# Nanobody changes at a hydroxymethylglutaryl-CoA reductase surface

Target, hydroxymethylglutaryl-CoA reductase from Desulfurococcaceae (possibly a single domain): MSVPAIILRRLYVKKSLKNNETGFQFSLKNVLADASLSKPLEITIDDKPVPLDKITLESDSKTILNKDISDTNPVDFALNTLVTIRIEGIRLEPGEHKIVISAVSKEYGPIKFDIKDVVS

Starting binder, a 118-residue nanobody: QVQLVESGGGLVQPGGSLRLSCAASGFTIGNYVMTWVRQAPGKGPEWIAVIFPEEPPQRTDSTKGRFTISRDNAKNTLYLQMTSLKPEDTALYYCAKFGNNKKPTMYRGPGTQVTVSS

In silico complex, binder last:
């Protein structure tokens, strides 16, 4: 039984979508349950896929390269942890954007959800 | 130990109402995401309601607003208020807890049967 997108959207930190010095970023906070990510995140922005190696995950001053996430090098996403997803090389125009996030959890299997937010 | 025990099911006529209860022990229900799931004969499980910590009662989109999930933190109990019941609502209903367990799935109870028929 897969976790439905309406529940998964609660992970998204509202108003966290913004441009930064190298591209853009947004944040997720784990308000659901402990999880271990076992594959690289797959992200689309406005229906355009982001290359896996242009994504990094930041948490508690630790930086994790998305492309390095694997079954043998999993990433823990513990309950109440805040993670910022940084995407290199794409600058967002002002206004609303759609982001689709796909991940694989050891505990819950494939998860997928979409959000819309305005660049702040 | 975490335990969830559902009650309040039974036989009801179409158009009727029931309130399901889920009594929790071993944890504080108000600190966790709580859900109701149903399983009809011959079908897979269906997530029907979710309530997050600090949220007021929530209507369910999957039932077009006919059901409402709520909790009473003083009684450590989760509720599902069901109205305008239809035969397709016949199912085993169980509550489930999200949260800080190790690898297995969410905690759930054994369920309470709801049967809607004339």

The site spans the target's N-terminal segment, the helix after it and nearby loops. Binder framework residues Pro45 and Trp47 cover target Met1, with Trp47 also reaching target Pro4 and Ile7. The binding loops, CDR1 to CDR3, meet target Val3, Ile7, Arg10, Val31, Leu32 and Leu79.

Numbering is sequential along each chain, not by an antibody scheme, and residues are the binder's unless marked as the target's. Every structure and effect here is computed, not measured.

## The three binding loops

Design 1 has alanine in place of Val33, which rests on target Leu32, and proline in place of Thr105, which has no steady partner. The pair is predicted to render the binder more potent at binding the target, and this becomes the working design. Ala33 only grazes target Val31 and Leu32. Pro105 lies against target Glu107 and Tyr108, and both it and Gly99 gain backbone hydrogen bonds to that tyrosine. Proline's rigid ring may hold CDR3 in position.

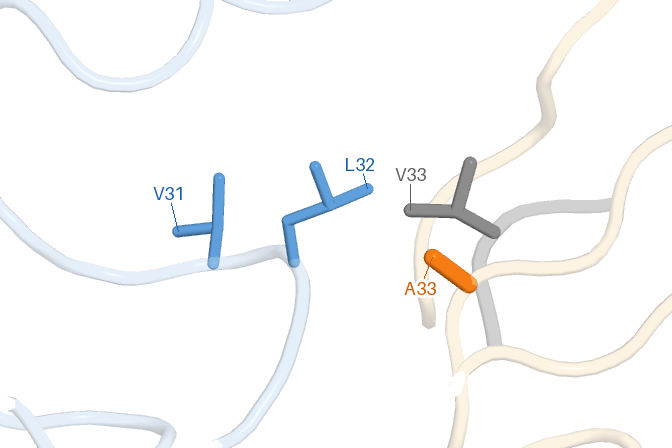
Alanine in place of Val33 beside target Val31 and Leu32, with the old side chain gray, the new one orange and target residues blue. In every panel, a dashed line is a polar contact in that particular model; the discussion ignores those that don't recur across predictions.

Design 2 puts arginine in place of Pro53, leucine in place of Gln58 and arginine in place of Asn101. Only Asn101 has a steady contact beforehand, a backbone hydrogen bond to target Asp34. For this binder, the set helps predicted binding and is kept. Arg53 hydrogen-bonds to target Asn80, Leu58 settles on target Ile6, Ile7 and Arg10, and Arg101 forms salt bridges with target Asp34 and Asp76. Target Arg10 trades its Glu55 salt bridge for a backbone bond with Pro56. Covering the nonpolar helix face and pairing the acids could both contribute.

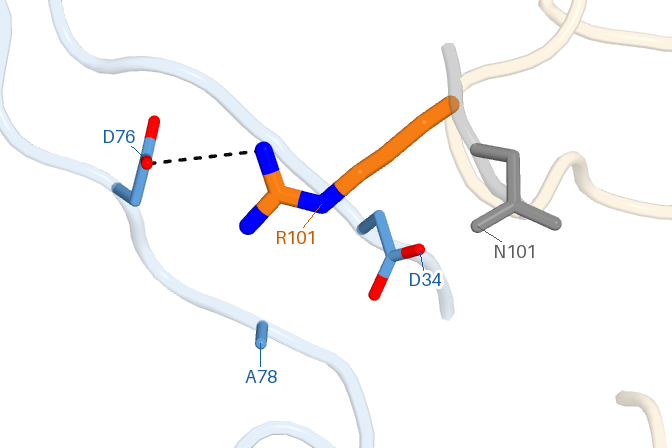
Arginine in place of Asn101, with target Asp34, Asp76 and Ala78.

Design 3 has leucine in place of Ile29, serine in place of Ala33 and arginine in place of Asn100. Ile29 has no stable contact, Ala33 now sits on target Leu32, and Asn100 brushes target Asp34. Flag on these changes: possible no-op for predicted affinity, so the working design stands. Ser33 hydrogen-bonds to the backbone of target Leu32, Arg100 reaches target Leu79, and Leu29 finds no partner. The new bond may only repay the cost of taking a hydroxyl out of water.

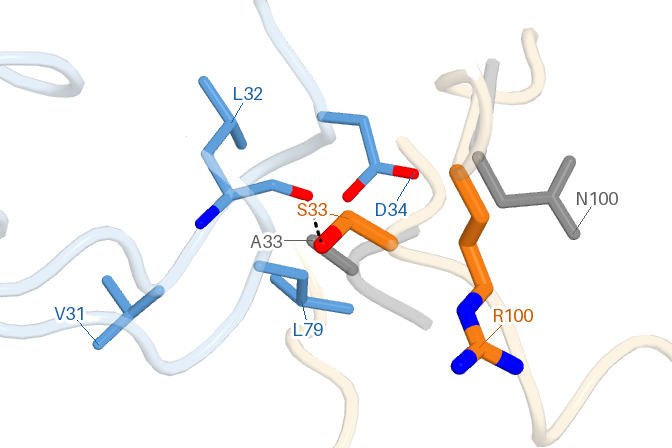
Serine in place of Ala33 and arginine in place of Asn100, with target Val31, Leu32, Asp34 and Leu79.

## CDR2 and the target helix

Design 4 puts phenylalanine in place of Val50, which touches target Ile7, and histidine in place of Asn100, at the edge of target Asp34. With the working design as the baseline, the pair sharply lowers computed affinity and is dropped. Phe50 reaches target Leu32 as well, but Pro57 and Leu58 lose their hold on target Arg10. His100 sits much as asparagine does, so the likelier cause is the bulky phenyl ring displacing CDR2.

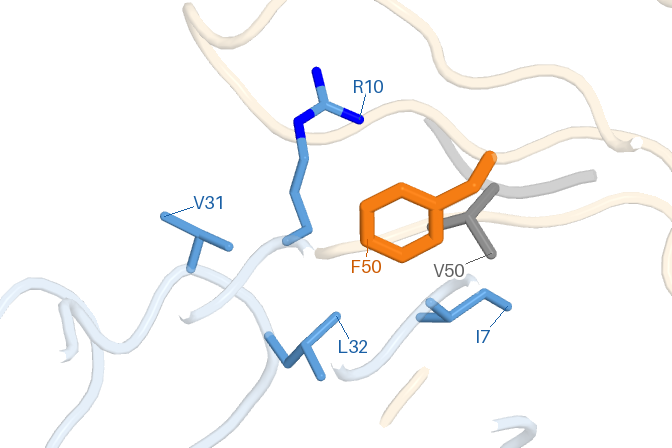
Phenylalanine in place of Val50, among target Ile7, Arg10, Val31 and Leu32.

Design 5 has tyrosine in place of Pro56, whose backbone bonds to target Arg10, and methionine in place of Leu58, which covers the helix. This renders the binder far less potent in modelled binding and is set aside. Met58 keeps leucine's partners and Tyr56 leans on target Arg10, but the backbone bonds from positions 56 and 57 disappear. Pro56 probably shapes the turn that presents those carbonyls.

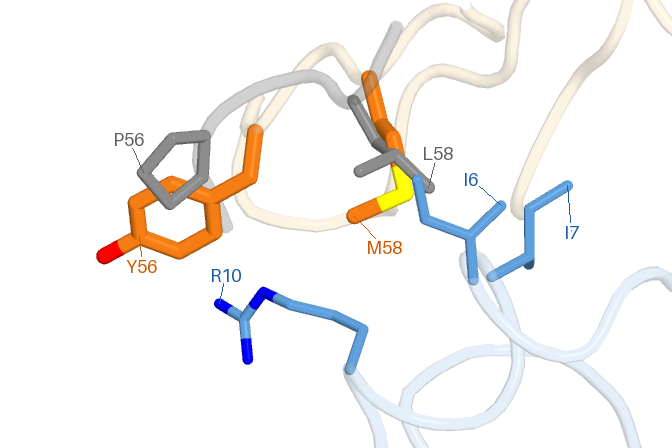
Methionine in place of Leu58 and tyrosine in place of Pro56, with target Ile6, Ile7 and Arg10.

## The rim and the loop around target Leu32

Design 6 puts histidine in place of Asn100, which skims target Asp34, and leucine in place of Met106, which lacks a steady contact. For this binder, the pair is expected to help binding, and both carry forward. His100 holds no lasting contact and Leu106 only brushes target Met1, so the contacts do not explain the gain.

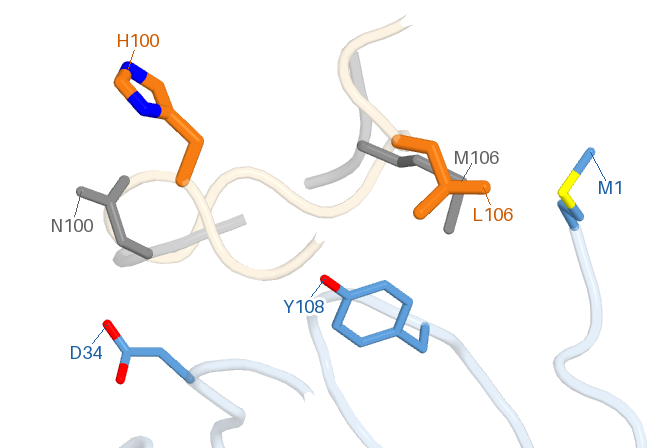
Histidine in place of Asn100 and leucine in place of Met106, with target Met1, Asp34 and Tyr108.

Design 7 has glutamate in place of Ala33, phenylalanine in place of Glu54 and leucine in place of Pro56. Ala33 meets target Leu32, Pro56 bonds to target Arg10, and Glu54 is unengaged. Flag on the set: possible large loss of predicted affinity, and it is dropped. The binder can no longer be placed reliably, so its contacts are unknown. A charge beside target Leu32 and the missing proline are both plausible causes.

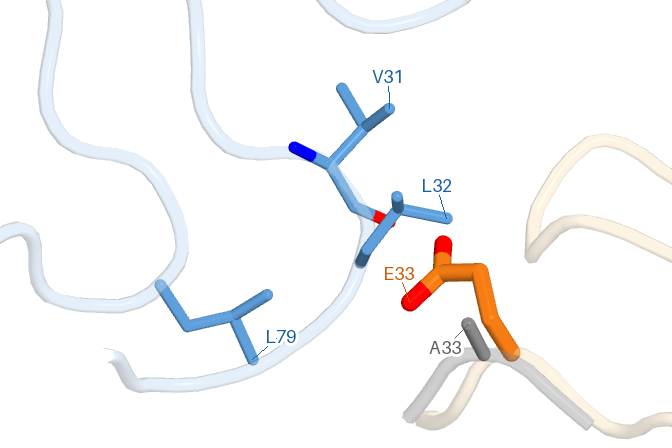
Glutamate in place of Ala33, with target Val31, Leu32 and Leu79.

Design 8 puts the original glutamine in place of Leu58, on the target helix, and aspartate in place of Lys102, which forms a salt bridge with target Asp76. Against the working design, this greatly lowers predicted affinity and is not kept. Neither new residue holds a contact, and the backbone bonds from Pro56 and Pro57 to target Arg10 go, although Glu55 regains its salt bridge. Both lost nonpolar cover and reversed charge probably matter.

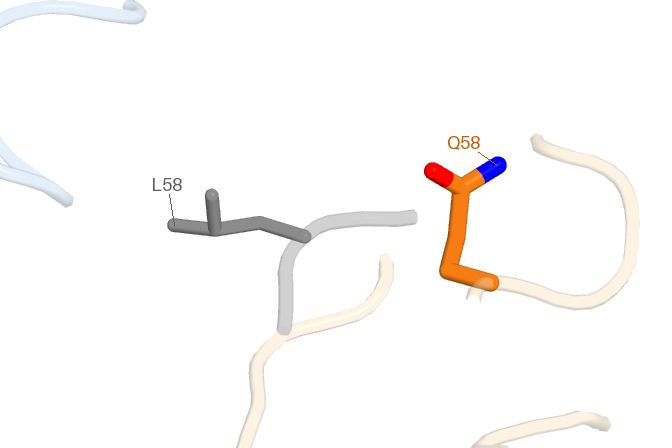
Glutamine in place of Leu58, with the old binder laid onto the new pose and no target residue near enough to draw.

Design 9 has glycine in place of Ala33, on target Leu32, and lysine in place of Gly99, backbone-bonded to target Tyr108. The pair is predicted to render the binder much less potent at binding and is discarded. No dependable binding geometry emerges. Lysine may crowd a close backbone approach, while glycine removes a methyl group from the interface.

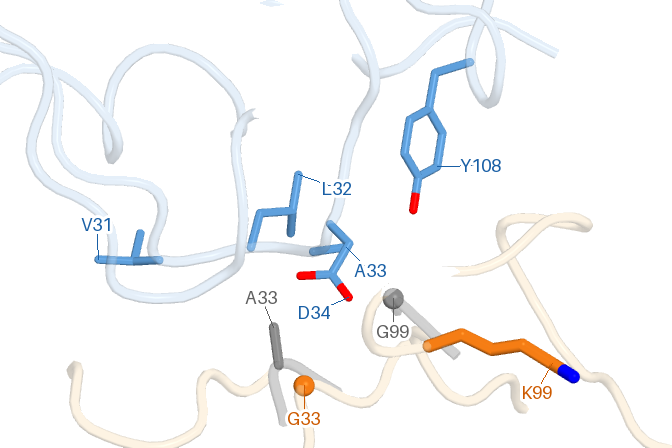
Lysine in place of Gly99 and glycine in place of Ala33, with target Val31 to Asp34 and Tyr108.

## CDR3 between target Asp34 and Tyr108

Design 10 puts arginine in place of Glu54, arginine in place of His100 and glutamate in place of Lys103. None of the old residues touches the target steadily. For this binder, the set helps computed binding and joins the working design. Arg100 lies along target Asp34 and Leu79, Gly99 gains a backbone-to-backbone bond with target Asp34, and Trp47 picks up target Ser2. Arg54 and Glu103 remain unengaged. Arg100's long, positive side chain seems suited to its nonpolar and acidic neighbors, though its effect is not isolated.

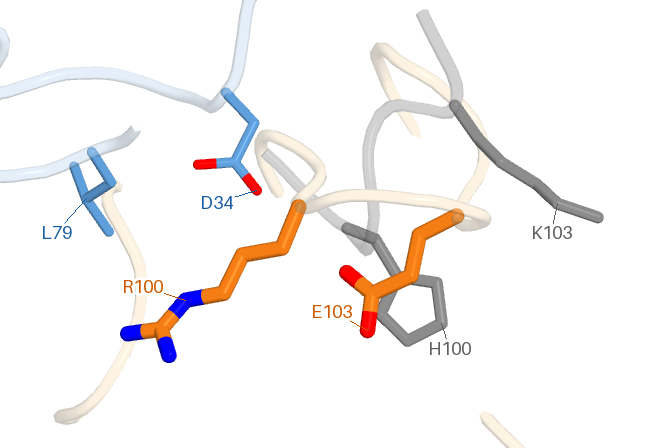
Arginine in place of His100 and glutamate in place of Lys103, with target Asp34 and Leu79.

Design 11 has alanine in place of Pro57, backbone-bonded to target Arg10, and phenylalanine in place of Gly99, which links target Asp34 and Tyr108. Flag on the pair: possible steep loss of modelled affinity, so neither stays. Phe99 keeps the backbone bonds and adds packing on target Asp34, Glu107 and Tyr108, but Ala57 releases target Arg10 and Arg100 leaves target Asp34. A loosened CDR2 or crowded CDR3 may outweigh the added contact.

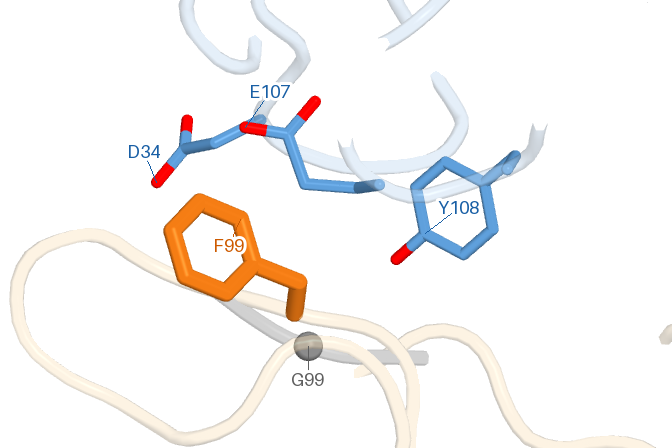
Phenylalanine in place of Gly99, with target Asp34, Glu107 and Tyr108.

Design 12 puts leucine in place of Glu55, which rests on target Val31, and methionine in place of the backbone-bonded Gly99. Relative to the working design, this markedly lowers expected affinity and is dropped. Leu55 touches target Arg10 and Val31. Met99 keeps the bonds and presses on target Asp34 and Glu107, while Arg100 again loses target Asp34. The repetition suggests that a side chain at 99 disturbs its neighbor.

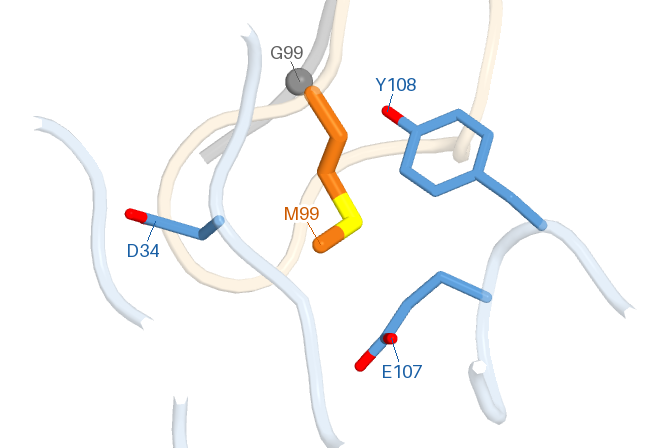
Methionine in place of Gly99, with target Asp34, Glu107 and Tyr108.

## The edges at target Asn80 and Glu107

Design 13 has serine in place of Ala33, on target Leu32, and aspartate in place of the unengaged Arg54. In the prediction, this renders the binder neither more nor less potent at binding, and the working design stands. Ser33 keeps the packing and bonds to the backbone of target Val31 and Leu32, while Asp54 grazes target Asn80. Serine again appears small enough to fit, and charge at 54 seems to matter little.

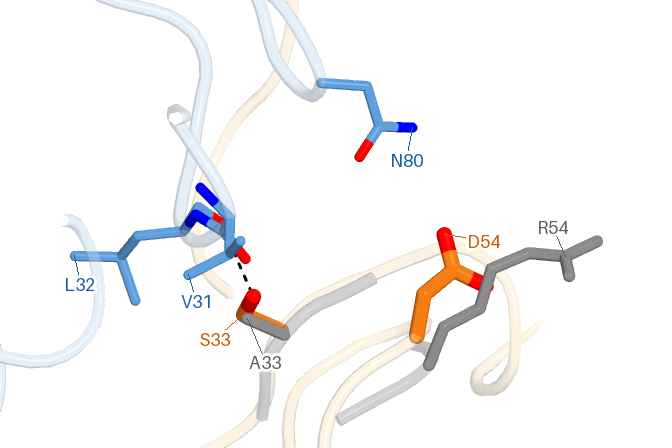
Serine in place of Ala33 and aspartate in place of Arg54, with target Val31, Leu32 and Asn80.

Design 14 puts threonine in place of Arg53, now just brushing target Leu79 and Asn80, and aspartate in place of Gly99, between target Asp34 and Tyr108. For this binder, the pair severely hinders predicted binding and is discarded. Thr53 hydrogen-bonds to target Asn80, but Asp99 loses the backbone bonds and Arg100 pairs with target Glu107. Repulsion between Asp99 and the target's acids may rearrange the loop.

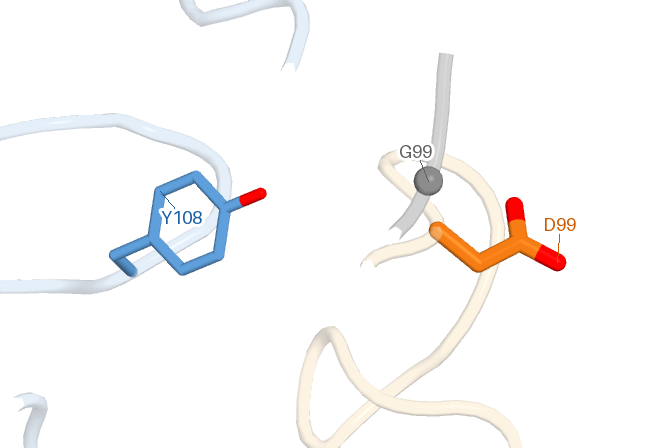
Aspartate in place of Gly99, with target Tyr108.

Design 15 has serine in place of Arg53, lightly touching target Leu79 and Asn80, and tryptophan in place of Pro105, on target Glu107 and Tyr108. Flag on these changes: possible loss of computed affinity, and they are not kept. Ser53 skims target Asn80. Trp105 extends its packing to target Met1 and Val3, but neither it nor Gly99 bonds to target Tyr108. The larger ring apparently costs backbone alignment.

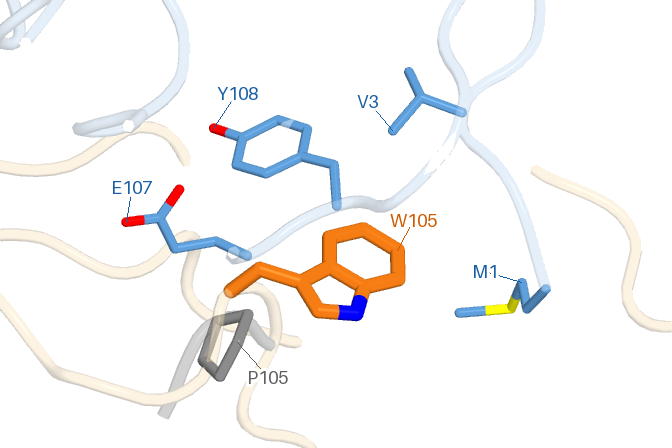
Tryptophan in place of Pro105, with target Met1, Val3, Glu107 and Tyr108.

Design 16 puts aspartate in place of Pro56, bonded to target Arg10, and leucine in place of Pro105, against target Glu107 and Tyr108. With the working design as the baseline, this lowers predicted affinity greatly and is dropped. Asp56 exchanges the backbone bond for a salt bridge, and Leu105 keeps its bond to target Tyr108 but loses the packing there. Both loops may lose useful rigidity.

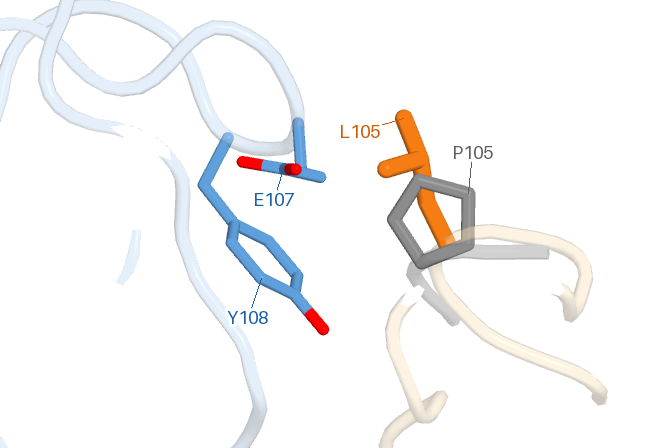
Leucine in place of Pro105, with target Glu107 and Tyr108.

## The target loop from Val31 to Asp34

Design 17 has asparagine in place of the unengaged Arg54 and serine in place of Arg100, which spans target Asp34 and Leu79. The pair renders the binder less potent in modelled binding and is set aside. Asn54 finds no partner, Ser100 hardly reaches target Asp34, and Gly99 loses its bond to that residue. This fits a role for Arg100 in steadying the adjacent backbone.

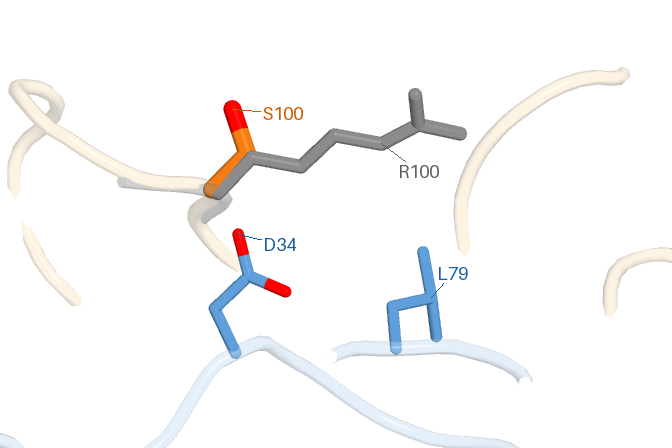
Serine in place of Arg100, with target Asp34 and Leu79.

Design 18 puts leucine in place of Ala33, isoleucine in place of Phe52 and threonine in place of Glu55. Together the old residues cover target Arg10, Val31 and Leu32. For this binder, the set strongly hinders expected binding and is discarded. Leu33 and Ile52 still meet target Leu32, and Thr55 hydrogen-bonds to target Arg10. However, positions 52 and 55 leave target Val31, Phe98 leaves target Leu32, and backbone bonds at Pro57 and Gly99 are lost. Extra bulk at 33 or the missing aromatic ring could spoil the fit.

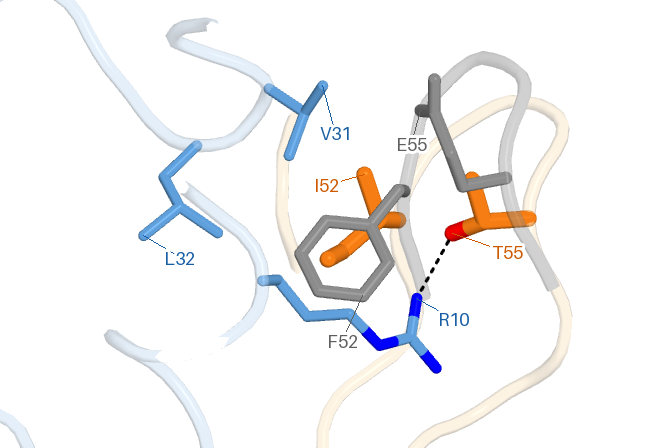
Isoleucine in place of Phe52 and threonine in place of Glu55, with target Arg10, Val31 and Leu32.

Design 19 has phenylalanine in place of Ala33, histidine in place of Arg53 and isoleucine in place of Glu55. Ala33 and Glu55 rest on target Leu32 and Val31 respectively, and Arg53 grazes target Leu79 and Asn80. Flag on the set: possible major loss of predicted affinity, so it is dropped. The complex is too uncertain to read contacts from, though crowding at 33 is a reasonable guess.

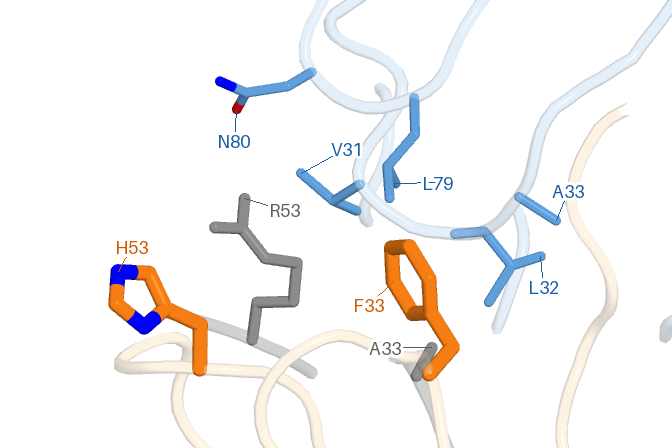
Phenylalanine in place of Ala33 and histidine in place of Arg53, laid onto the earlier design's pose, with target Val31, Leu32, Ala33, Leu79 and Asn80.

## The whole interface

Design 10 is the best overall, combining its changes with those retained from designs 1, 2 and 6. Its interface is confidently modelled, and its predicted binding is far better than the starting binder's.

Final sequence: QVQLVESGGGLVQPGGSLRLSCAASGFTIGNYAMTWVRQAPGKGPEWIAVIFRREPPLRTDSTKGRFTISRDNAKNTLYLQMTSLKPEDTALYYCAKFGRRKEPPLYRGPGTQVTVSS

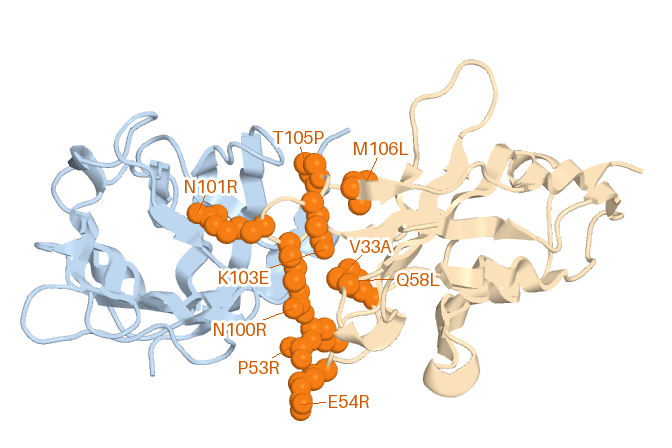
The final complex, with the target pale blue, the binder pale orange and side chains that differ from the start as orange spheres.

Because every design combines changes, preferences at single positions are inferences. The predictions favor nonpolar cover for the target's N-terminus and helix, supplied by Val37, Pro45, Trp47, Val50 and Leu58. Around target Leu32, they favor aromatic Phe52 and Phe98 with a small alanine or serine at 33. Prolines at 56, 57 and 105 and glycine at 99 suit the backbone bonds to target Arg10, Asp34 and Tyr108. Long, positive side chains at 100 to 102 suit the patch around target Asp34 and Asp76.

The predictions disfavor bulk at 33 or 50, acids at 33 or 102, every side chain tried at 99, and replacement of those prolines. They generally favor preserving the backbone hydrogen bonds over adding side-chain contact at their expense.